Student: The target is a bacterial lipocalin-like domain-containing protein, and its site mixes aromatic side chains on strands with polar and charged ones in loops. How can a minibinder of 72 residues cover the rings while also satisfying the polar groups?

The target sequence is: MPFKLLAFLSYTFGLIAHAATPAAPAPAAAVLLGTWQVDLRPTPDAPPYFQELVITAVDGQTFTGTFYGAPLSEGRLNTAWGTVRIAFATADGSGPYHHSAVLKGDTLEGLTNSTGRDFLAYWSAKKP

The starting binder is: NSEEALERFLEDAEEILEDYEEEIEEHGDNPEKTASIKEAFRRRLGHARRKYREAAGGPSEEVDAAFLRLLQ

Backbone model:
């Protein structure tokens, strides 16, 4: 098979070639750095209820930060699919919270799956 | 501590939920009354959350998560 179908896009390992349209260039993960105001309103018609997600460092495919002023864990990011996508975890005595989000424009649109309390919450976040 | 704040919040929330369910059972076929009952339920739960945030010394992910679960 001719290698010209691999295009000049960088590949490091695990080459999987399909007839897929190349994604737009990945955005810089550094846009995550800083303080995000997370709106945790309980319903769409409720007043805003803000808590802070602070991202303090981004290193490769990982990040560190705080949520509710406490360290988050398992901060992961992926930019290969055309935008910044993240996941991280927090926990308390009721069990873990699994957070994920996608950056759309200037807004993180997120989900929190509470497997200890058996609910799914939607949230959005912006930099102040 | 935050474990005590959660327990107290859940005790108040159980009473608030029971009252809400009784009012919905009694008035649930009237849309205006149902909307008013739900608004009062949200306000009472919000008040309980604020009460136990103050008792815990600040925002608590644990209390907020319990509150969000109950409003779903």
């Amino acid at each position: 098979m001719p290698f010209k179908l691999l295009a000049f896009l960088s590949y490091t390992f695990g080459l999987i070639a399909h007839a897929a349209t190349p994604a737009a260039p990945a955005p810089a993960a550094a846009v995550l750095l800083g303080t995000w105001q997370v709106d945790l309103r309980p319903t769409p018609d409720a007043p805003p209820y803000f808590q802070e997600l602070v991202i303090t460092a981004v290193d490769g495919q990982t990040f560190t930060g705080t949520f509710y002023g406490a360290p988050l864990s398992e901060g992961r990011l992926n930019t290969a699919w055309g935008t910044v996508r993240i996941a991280f975890a927090t926990a308390d005595g009721s069990g873990p919270y699994h957070h994920s989000a996608v950056l759309k424009g200037d807004t993180l649109e997120g989900l929190t799956n509470s497997t200890g309390r058996d609910f799914l919450a939607y949230w959005s976040a912006k930099k102040p | 501590n935050s474990e005590e704040a959660l327990e107290r919040f859940l005790e108040d929330a159980e009473e608030i939920l029971e009252d809400y369910e009784e009012e919905i059972e009694e008035h649930g076929d009237n849309p205006e009354k149902t909307a008013s009952i739900k608004e009062a339920f949200r306000r009472r739960l919000g008040h309980a959350r604020r009460k136990y945030r103050e008792a815990a010394g600040g925002p608590s992910e644990e209390v907020d998560a319990a509150f969000l679960r109950l409003l779903q």

Tutor: It starts by laying helix 3 across the site, with further contacts from helix 2, the loop between them and the chain's end. We compare each variant with the reference, the best design so far. All structures and binding outcomes here come from a structure prediction model, and none is measured.

Student: Binder Arg50, in helix 2, has no steady contact with the target. What does Arg50Glu do?

Tutor: It is expected to help greatly, and this variant becomes the reference. Glu50 only grazes target Tyr49, so the contacts don't explain the gain. Possibly an acid eases repulsion among the arginines of helix 2.

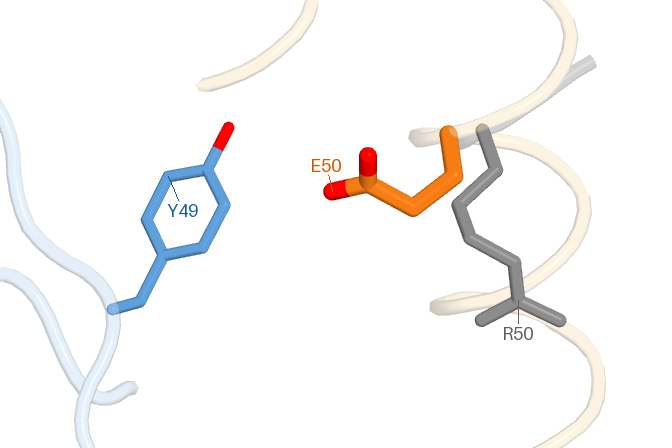
Arg50Glu beside target Tyr49, with the old side chain gray, the new one orange and the target's residues blue. Here and below, any dashes link polar atoms that lie close in one sampled model; the description keeps to bonds found in a majority of the models.

Student: Binder Glu62, in helix 3, hydrogen-bonds to target Ser94 but lies against another acid, target Asp92. What about Glu62Lys?

Tutor: That is expected to hurt badly. The binder can no longer be placed reliably. The bonds to Ser94 may matter more in this pose than offering Asp92 an opposite charge.

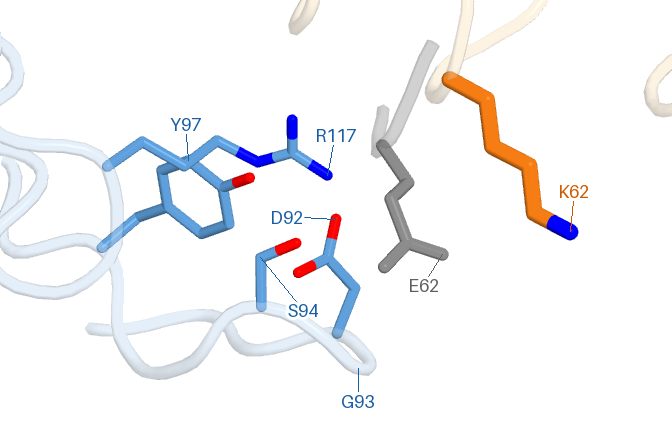
Glu62Lys with target Asp92, Gly93, Ser94, Tyr97 and Arg117.

Student: Binder Asp64, in helix 3, rests against target Tyr49 and Tyr68 and hydrogen-bonds to them. How does Asp64Val fare?

Tutor: It is expected to hurt severely, leaving no trustworthy pose. Valine's side chain cannot accept hydrogen bonds from tyrosine hydroxyls, which is probably what this position requires.

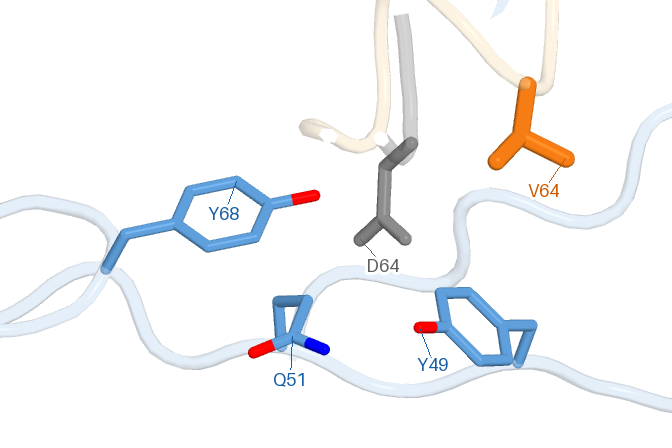
Asp64Val laid onto the reference pose, with target Tyr49, Gln51 and Tyr68.

Student: Back at binder Glu62, beside target Asp92 and Ser94, what happens with Glu62Tyr?

Tutor: This edit is expected to help, and it is carried forward. The binder shifts, and Tyr62 lies against target Ser94, Tyr97, Arg117 and Phe119, its backbone hydrogen-bonding to Tyr97. Binder Ser2, Leu6 and Ser60 gain contacts with the target's Asp92 to Ser94 loop, while binder Arg49 leaves target Tyr49 and binder Pro59 leaves target Gln51 and Tyr68. The new packing seems to outweigh those losses.

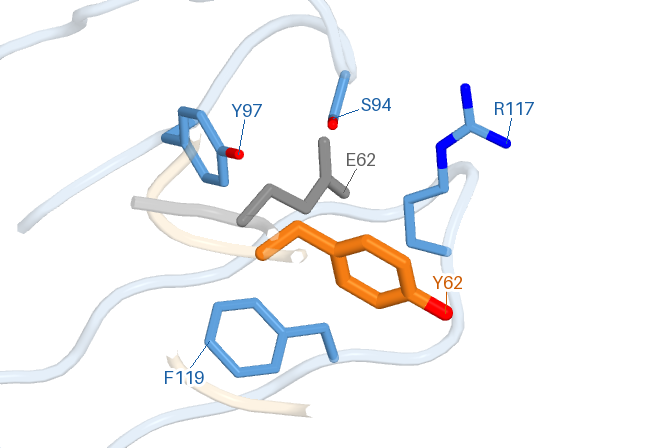
Glu62Tyr, the old binder laid onto the new pose, with target Ser94, Tyr97, Arg117 and Phe119.

Student: In that pose, binder Arg69 in helix 3 only brushes target Pro42 and Thr43. And Arg69Glu?

Tutor: It is expected to hurt a great deal. Glu69 still skims Pro42, and binder Gln72 loses contact with target Ala46. Such small changes hardly explain the result, though more negative charge on an already acidic binder might contribute.

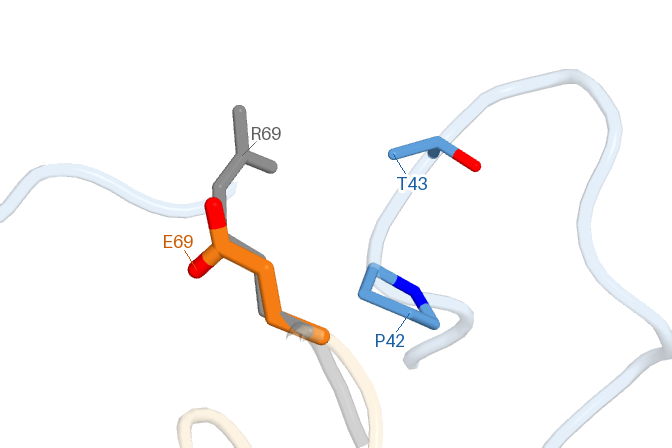
Arg69Glu near target Pro42 and Thr43.

Student: Tyr62Glu/Ala66Leu replaces the ring lying on target Ser94, Tyr97, Arg117 and Phe119, and enlarges a helix 3 alanine that has no steady partner. What follows?

Tutor: Together they are expected to help, giving a new reference. The pose shifts again: Glu62 returns to target Asp92 and Ser94, and Leu66 meets target Arg117. Binder Arg49 and Pro59 regain their contacts, while Ser2, Leu6 and Ser60 lose theirs. Only Leu66 separates this design from the earlier Arg50Glu reference, so the leucine probably supplies the gain, perhaps by covering the arginine's hydrocarbon stem.

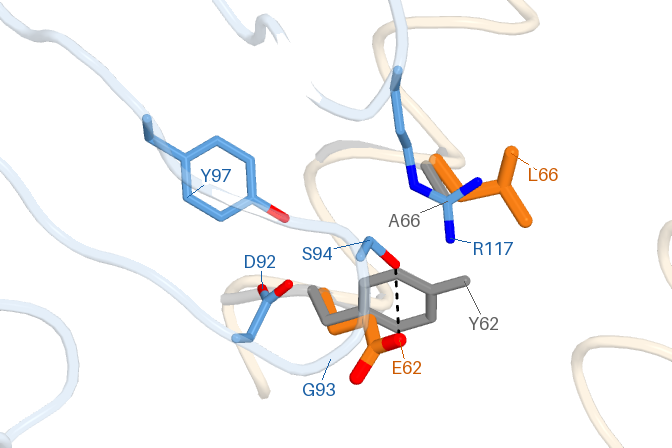
Tyr62Glu/Ala66Leu, the old binder laid onto the new pose, with target Asp92, Ser94, Tyr97 and Arg117.

Student: Binder Arg53, in helix 2, now scarcely reaches target Tyr49. Does Arg53Lys matter?

Tutor: It is expected to help, and the reference takes it up. Lys53 hydrogen-bonds to Tyr49. The benefit could come from that bond or simply from removing arginine's bulky end group.

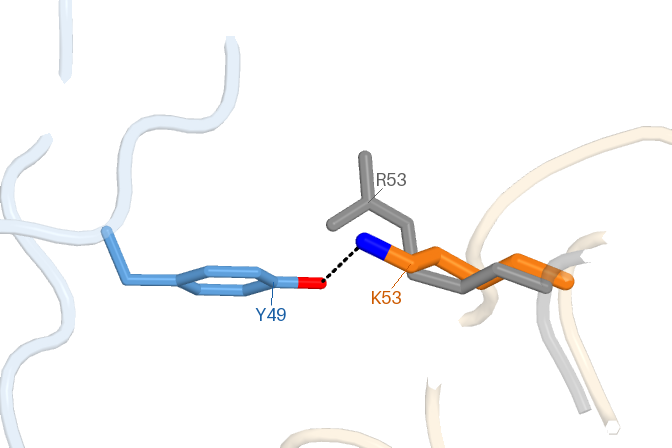
Arg53Lys beside target Tyr49.

Student: Gln72, at the binder's tip, touches target Phe119 and hydrogen-bonds to the backbone of target Leu120. What of Gln72Trp?

Tutor: Tryptophan is expected to hurt greatly, and no dependable pose emerges. The large ring probably cannot reproduce the slim amide's bond to the backbone.

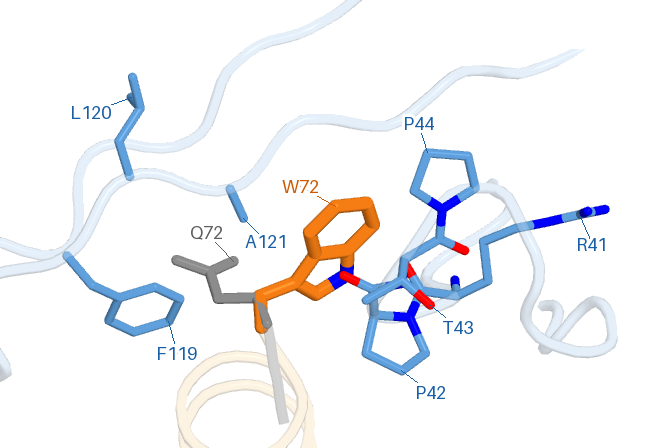
Gln72Trp laid onto the reference pose, with target residues including Pro42, Phe119 and Leu120.

Student: Binder Lys53 bonds to target Tyr49, and Pro59, in the binder's loop before helix 3, sits on target Gln51 and Tyr68. How about Lys53His/Pro59Phe?

Tutor: The pair is expected to hurt badly, with the binder's placement left uncertain. Losing proline's rigidity could disturb the loop, but this variant cannot assign blame to either edit.

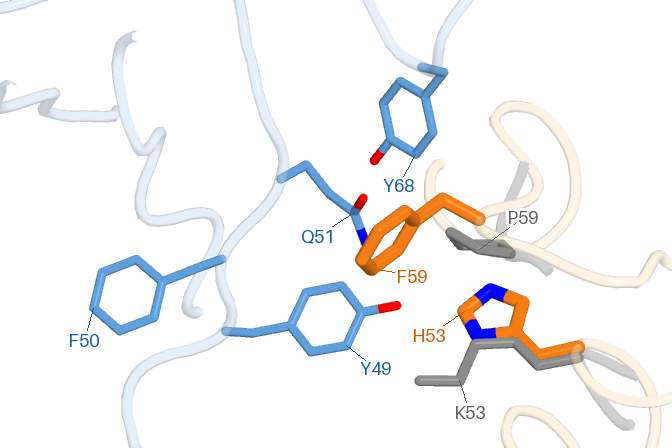
Lys53His/Pro59Phe laid onto the reference pose, with target Tyr49, Phe50, Gln51 and Tyr68.

Student: Binder Glu61, in helix 3, lies against target Phe67, Tyr68 and Tyr97 and hydrogen-bonds to Thr90, with the acidic Asp92 nearby. What does Glu61Lys do?

Tutor: Reversing the charge is expected to hurt severely. There is no convincing pose to inspect. Glutamate's fit among the rings and its bond to Thr90 likely outweigh any repulsion from Asp92.

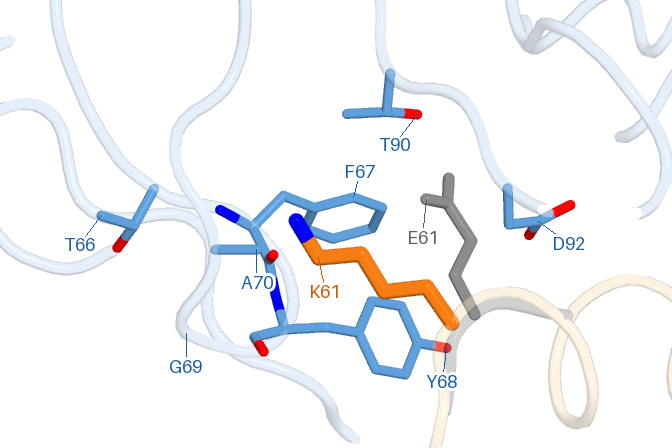
Glu61Lys laid onto the reference pose, with target residues including Phe67, Tyr68, Thr90 and Asp92.

Student: Asp64Glu lengthens the binder acid that bonds to target Tyr49 and Tyr68. What is the prediction?

Tutor: Even this is expected to hurt greatly, and the pose becomes unreliable. The charge is unchanged, which suggests that the tyrosines need the carboxylate at aspartate's shorter reach.

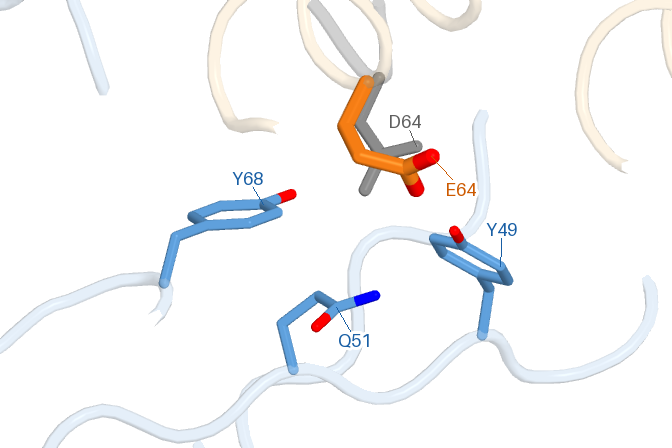
Asp64Glu laid onto the reference pose, with target Tyr49, Gln51 and Tyr68.

Student: Binder Ala65, in helix 3, nestles against target Tyr97 and Phe119. And Ala65Leu?

Tutor: It is expected to make little difference, so alanine stays. Leu65 touches Tyr97 but not Phe119, and binder Leu68 also loses Phe119. The extra bulk appears to rearrange the packing without improving it.

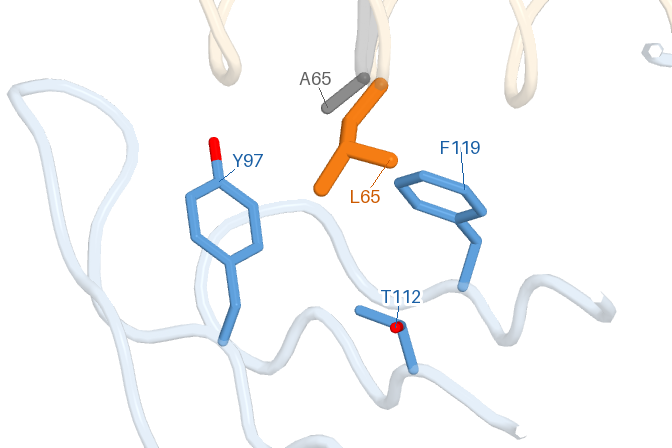
Ala65Leu with target Tyr97, Thr112 and Phe119.

Student: What if binder Pro59, on target Gln51 and Tyr68, changes alone, as Pro59Ser?

Tutor: That is expected to hurt a great deal. Ser59 keeps Tyr68 and hydrogen-bonds to Gln51, but binder Lys53 loses its bond to target Tyr49, binder Glu62 its bond to the backbone of target Ser94, and binder Phe67 its contact with target Pro42. Such scattered losses suggest that proline keeps the flanking helices aligned.

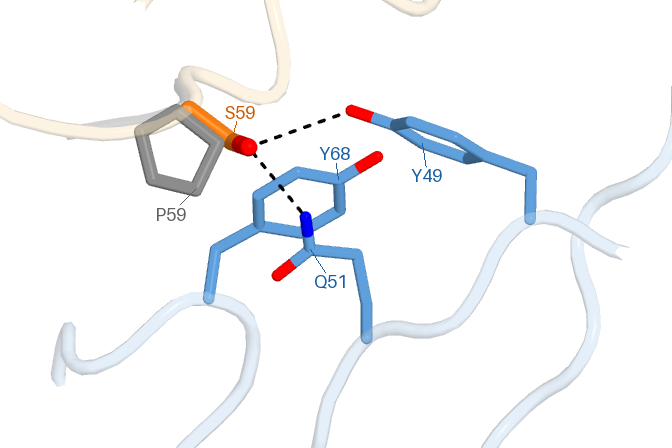
Pro59Ser with target Tyr49, Gln51 and Tyr68.

Student: Binder Glu62 lies along target Asp92, Gly93 and Ser94, bonding to the serine's side chain and backbone. How does the neutral Glu62Asn do?

Tutor: It is expected to hurt badly. Asn62 keeps Asp92 and bonds to target Arg117, but lets go of Gly93 and Ser94. Binder Arg69 trades packing against Arg117 for a bond to the backbone of target Asp118, and binder Lys53 loses its bond to target Tyr49. Asparagine may be too short to engage Ser94, which both glutamate and tyrosine reach.

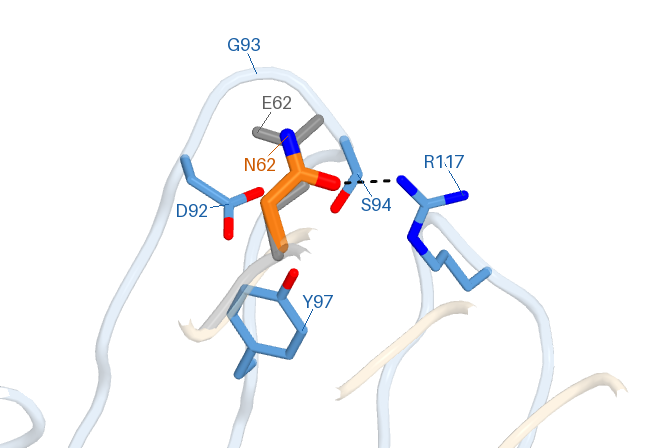
Glu62Asn with target Asp92, Gly93, Ser94, Tyr97 and Arg117.

Student: Asp64Phe puts a ring where the binder's aspartate bonds to target Tyr49 and Tyr68. What comes of it?

Tutor: The ring is expected to hurt severely, with no credible placement for the binder. Alongside valine and glutamate, it points to a need for both small size and hydrogen bonding.

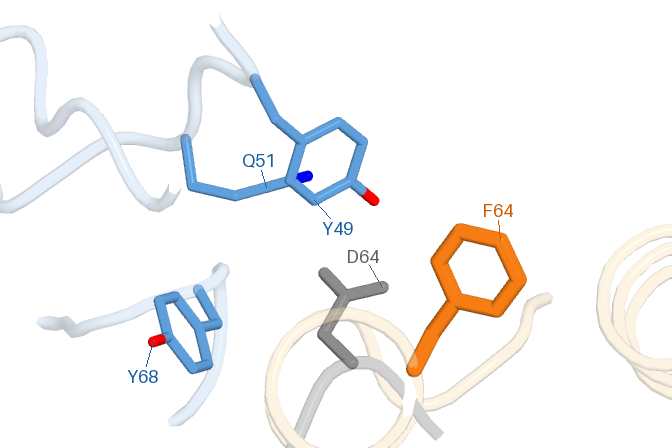
Asp64Phe with target Tyr49, Gln51 and Tyr68.

Student: Lys53Ala trims the binder side chain that bonds to target Tyr49. What is the effect?

Tutor: It is expected to leave binding about the same, and the reference keeps lysine. Ala53 has no lasting target contact, so the bond seems dispensable. Lysine's earlier gain may owe more to the removal of arginine.

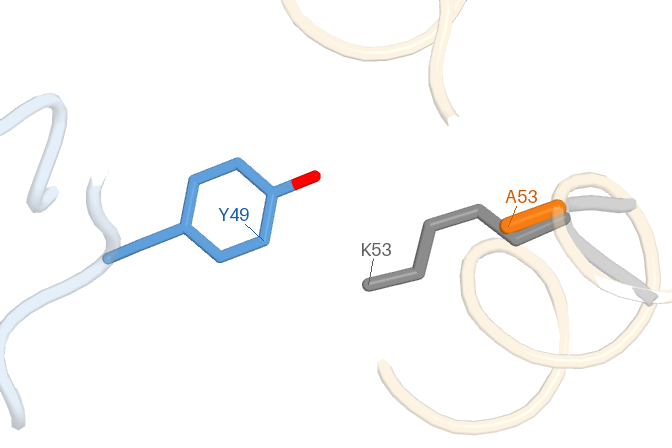
Lys53Ala beside target Tyr49.

Student: Binder Arg49, in helix 2, leans on target Tyr49, while binder Glu62 holds the target's Asp92 to Ser94 loop. What about Arg49Trp/Glu62Phe?

Tutor: These edits are expected to hurt greatly, and the pose is left undetermined. Phenylalanine's side chain cannot bond to Ser94, and tryptophan may crowd Tyr49. Neither can be singled out, especially as tyrosine at 62 is favored in an earlier reference.

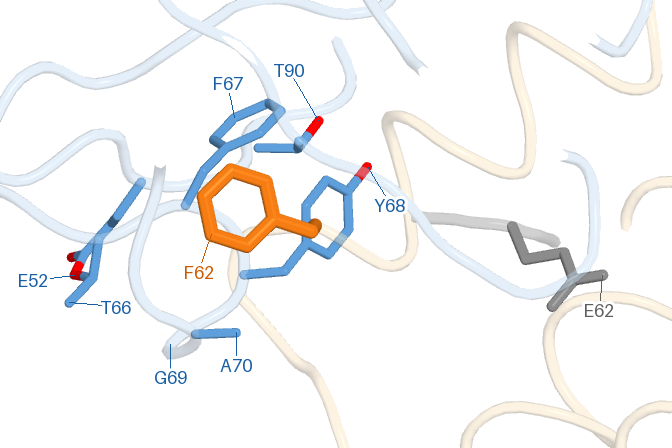
Glu62Phe laid onto the reference pose, with target residues including Phe67, Tyr68 and Thr90.

Student: Which design ranks best overall?

Tutor: The one carrying Arg50Glu/Arg53Lys/Ala66Leu. It is predicted to bind far better than the start, and its interface is modelled with confidence.

Its sequence is: NSEEALERFLEDAEEILEDYEEEIEEHGDNPEKTASIKEAFRRRLGHAREKYKEAAGGPSEEVDALFLRLLQ

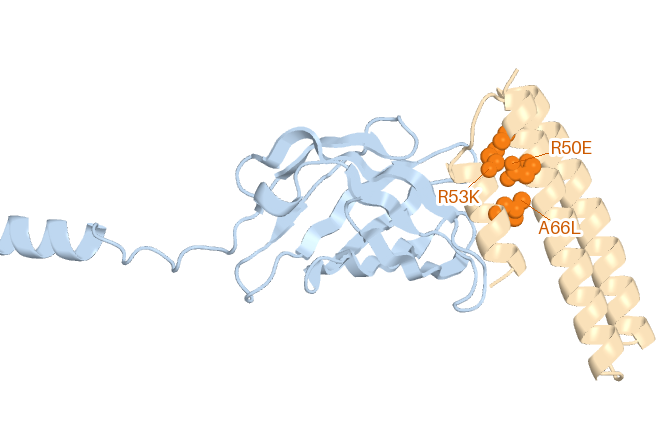
The whole final complex, target pale blue and binder pale orange, with side chains that differ from the start as orange spheres.

Student: So what does this target want from a binder?

Tutor: The predictions favor precisely placed polar groups: binder Asp64 against target Tyr49 and Tyr68, binder Glu61 at target Thr90, and binder Gln72 at the backbone of target Leu120. Position 62 favors a side chain that reaches target Ser94, either glutamate or, in a shifted pose, tyrosine.

Around these, they favor nonpolar packing, with binder Pro59 on target Gln51 and Tyr68 and binder Leu66 on target Arg117. Alanine suffices at 65. Binder Phe67, Leu68 and Leu71 cover target Pro42, though no variant probes them. On helix 2, glutamate is preferred to arginine at 50, and lysine or alanine serves at 53.

They disfavor lysine at 61 or 62 despite the nearby target Asp92, asparagine at 62, glutamate in place of Arg69, tryptophan at 72, giving up the loop's proline, and a longer or nonpolar side chain at 64.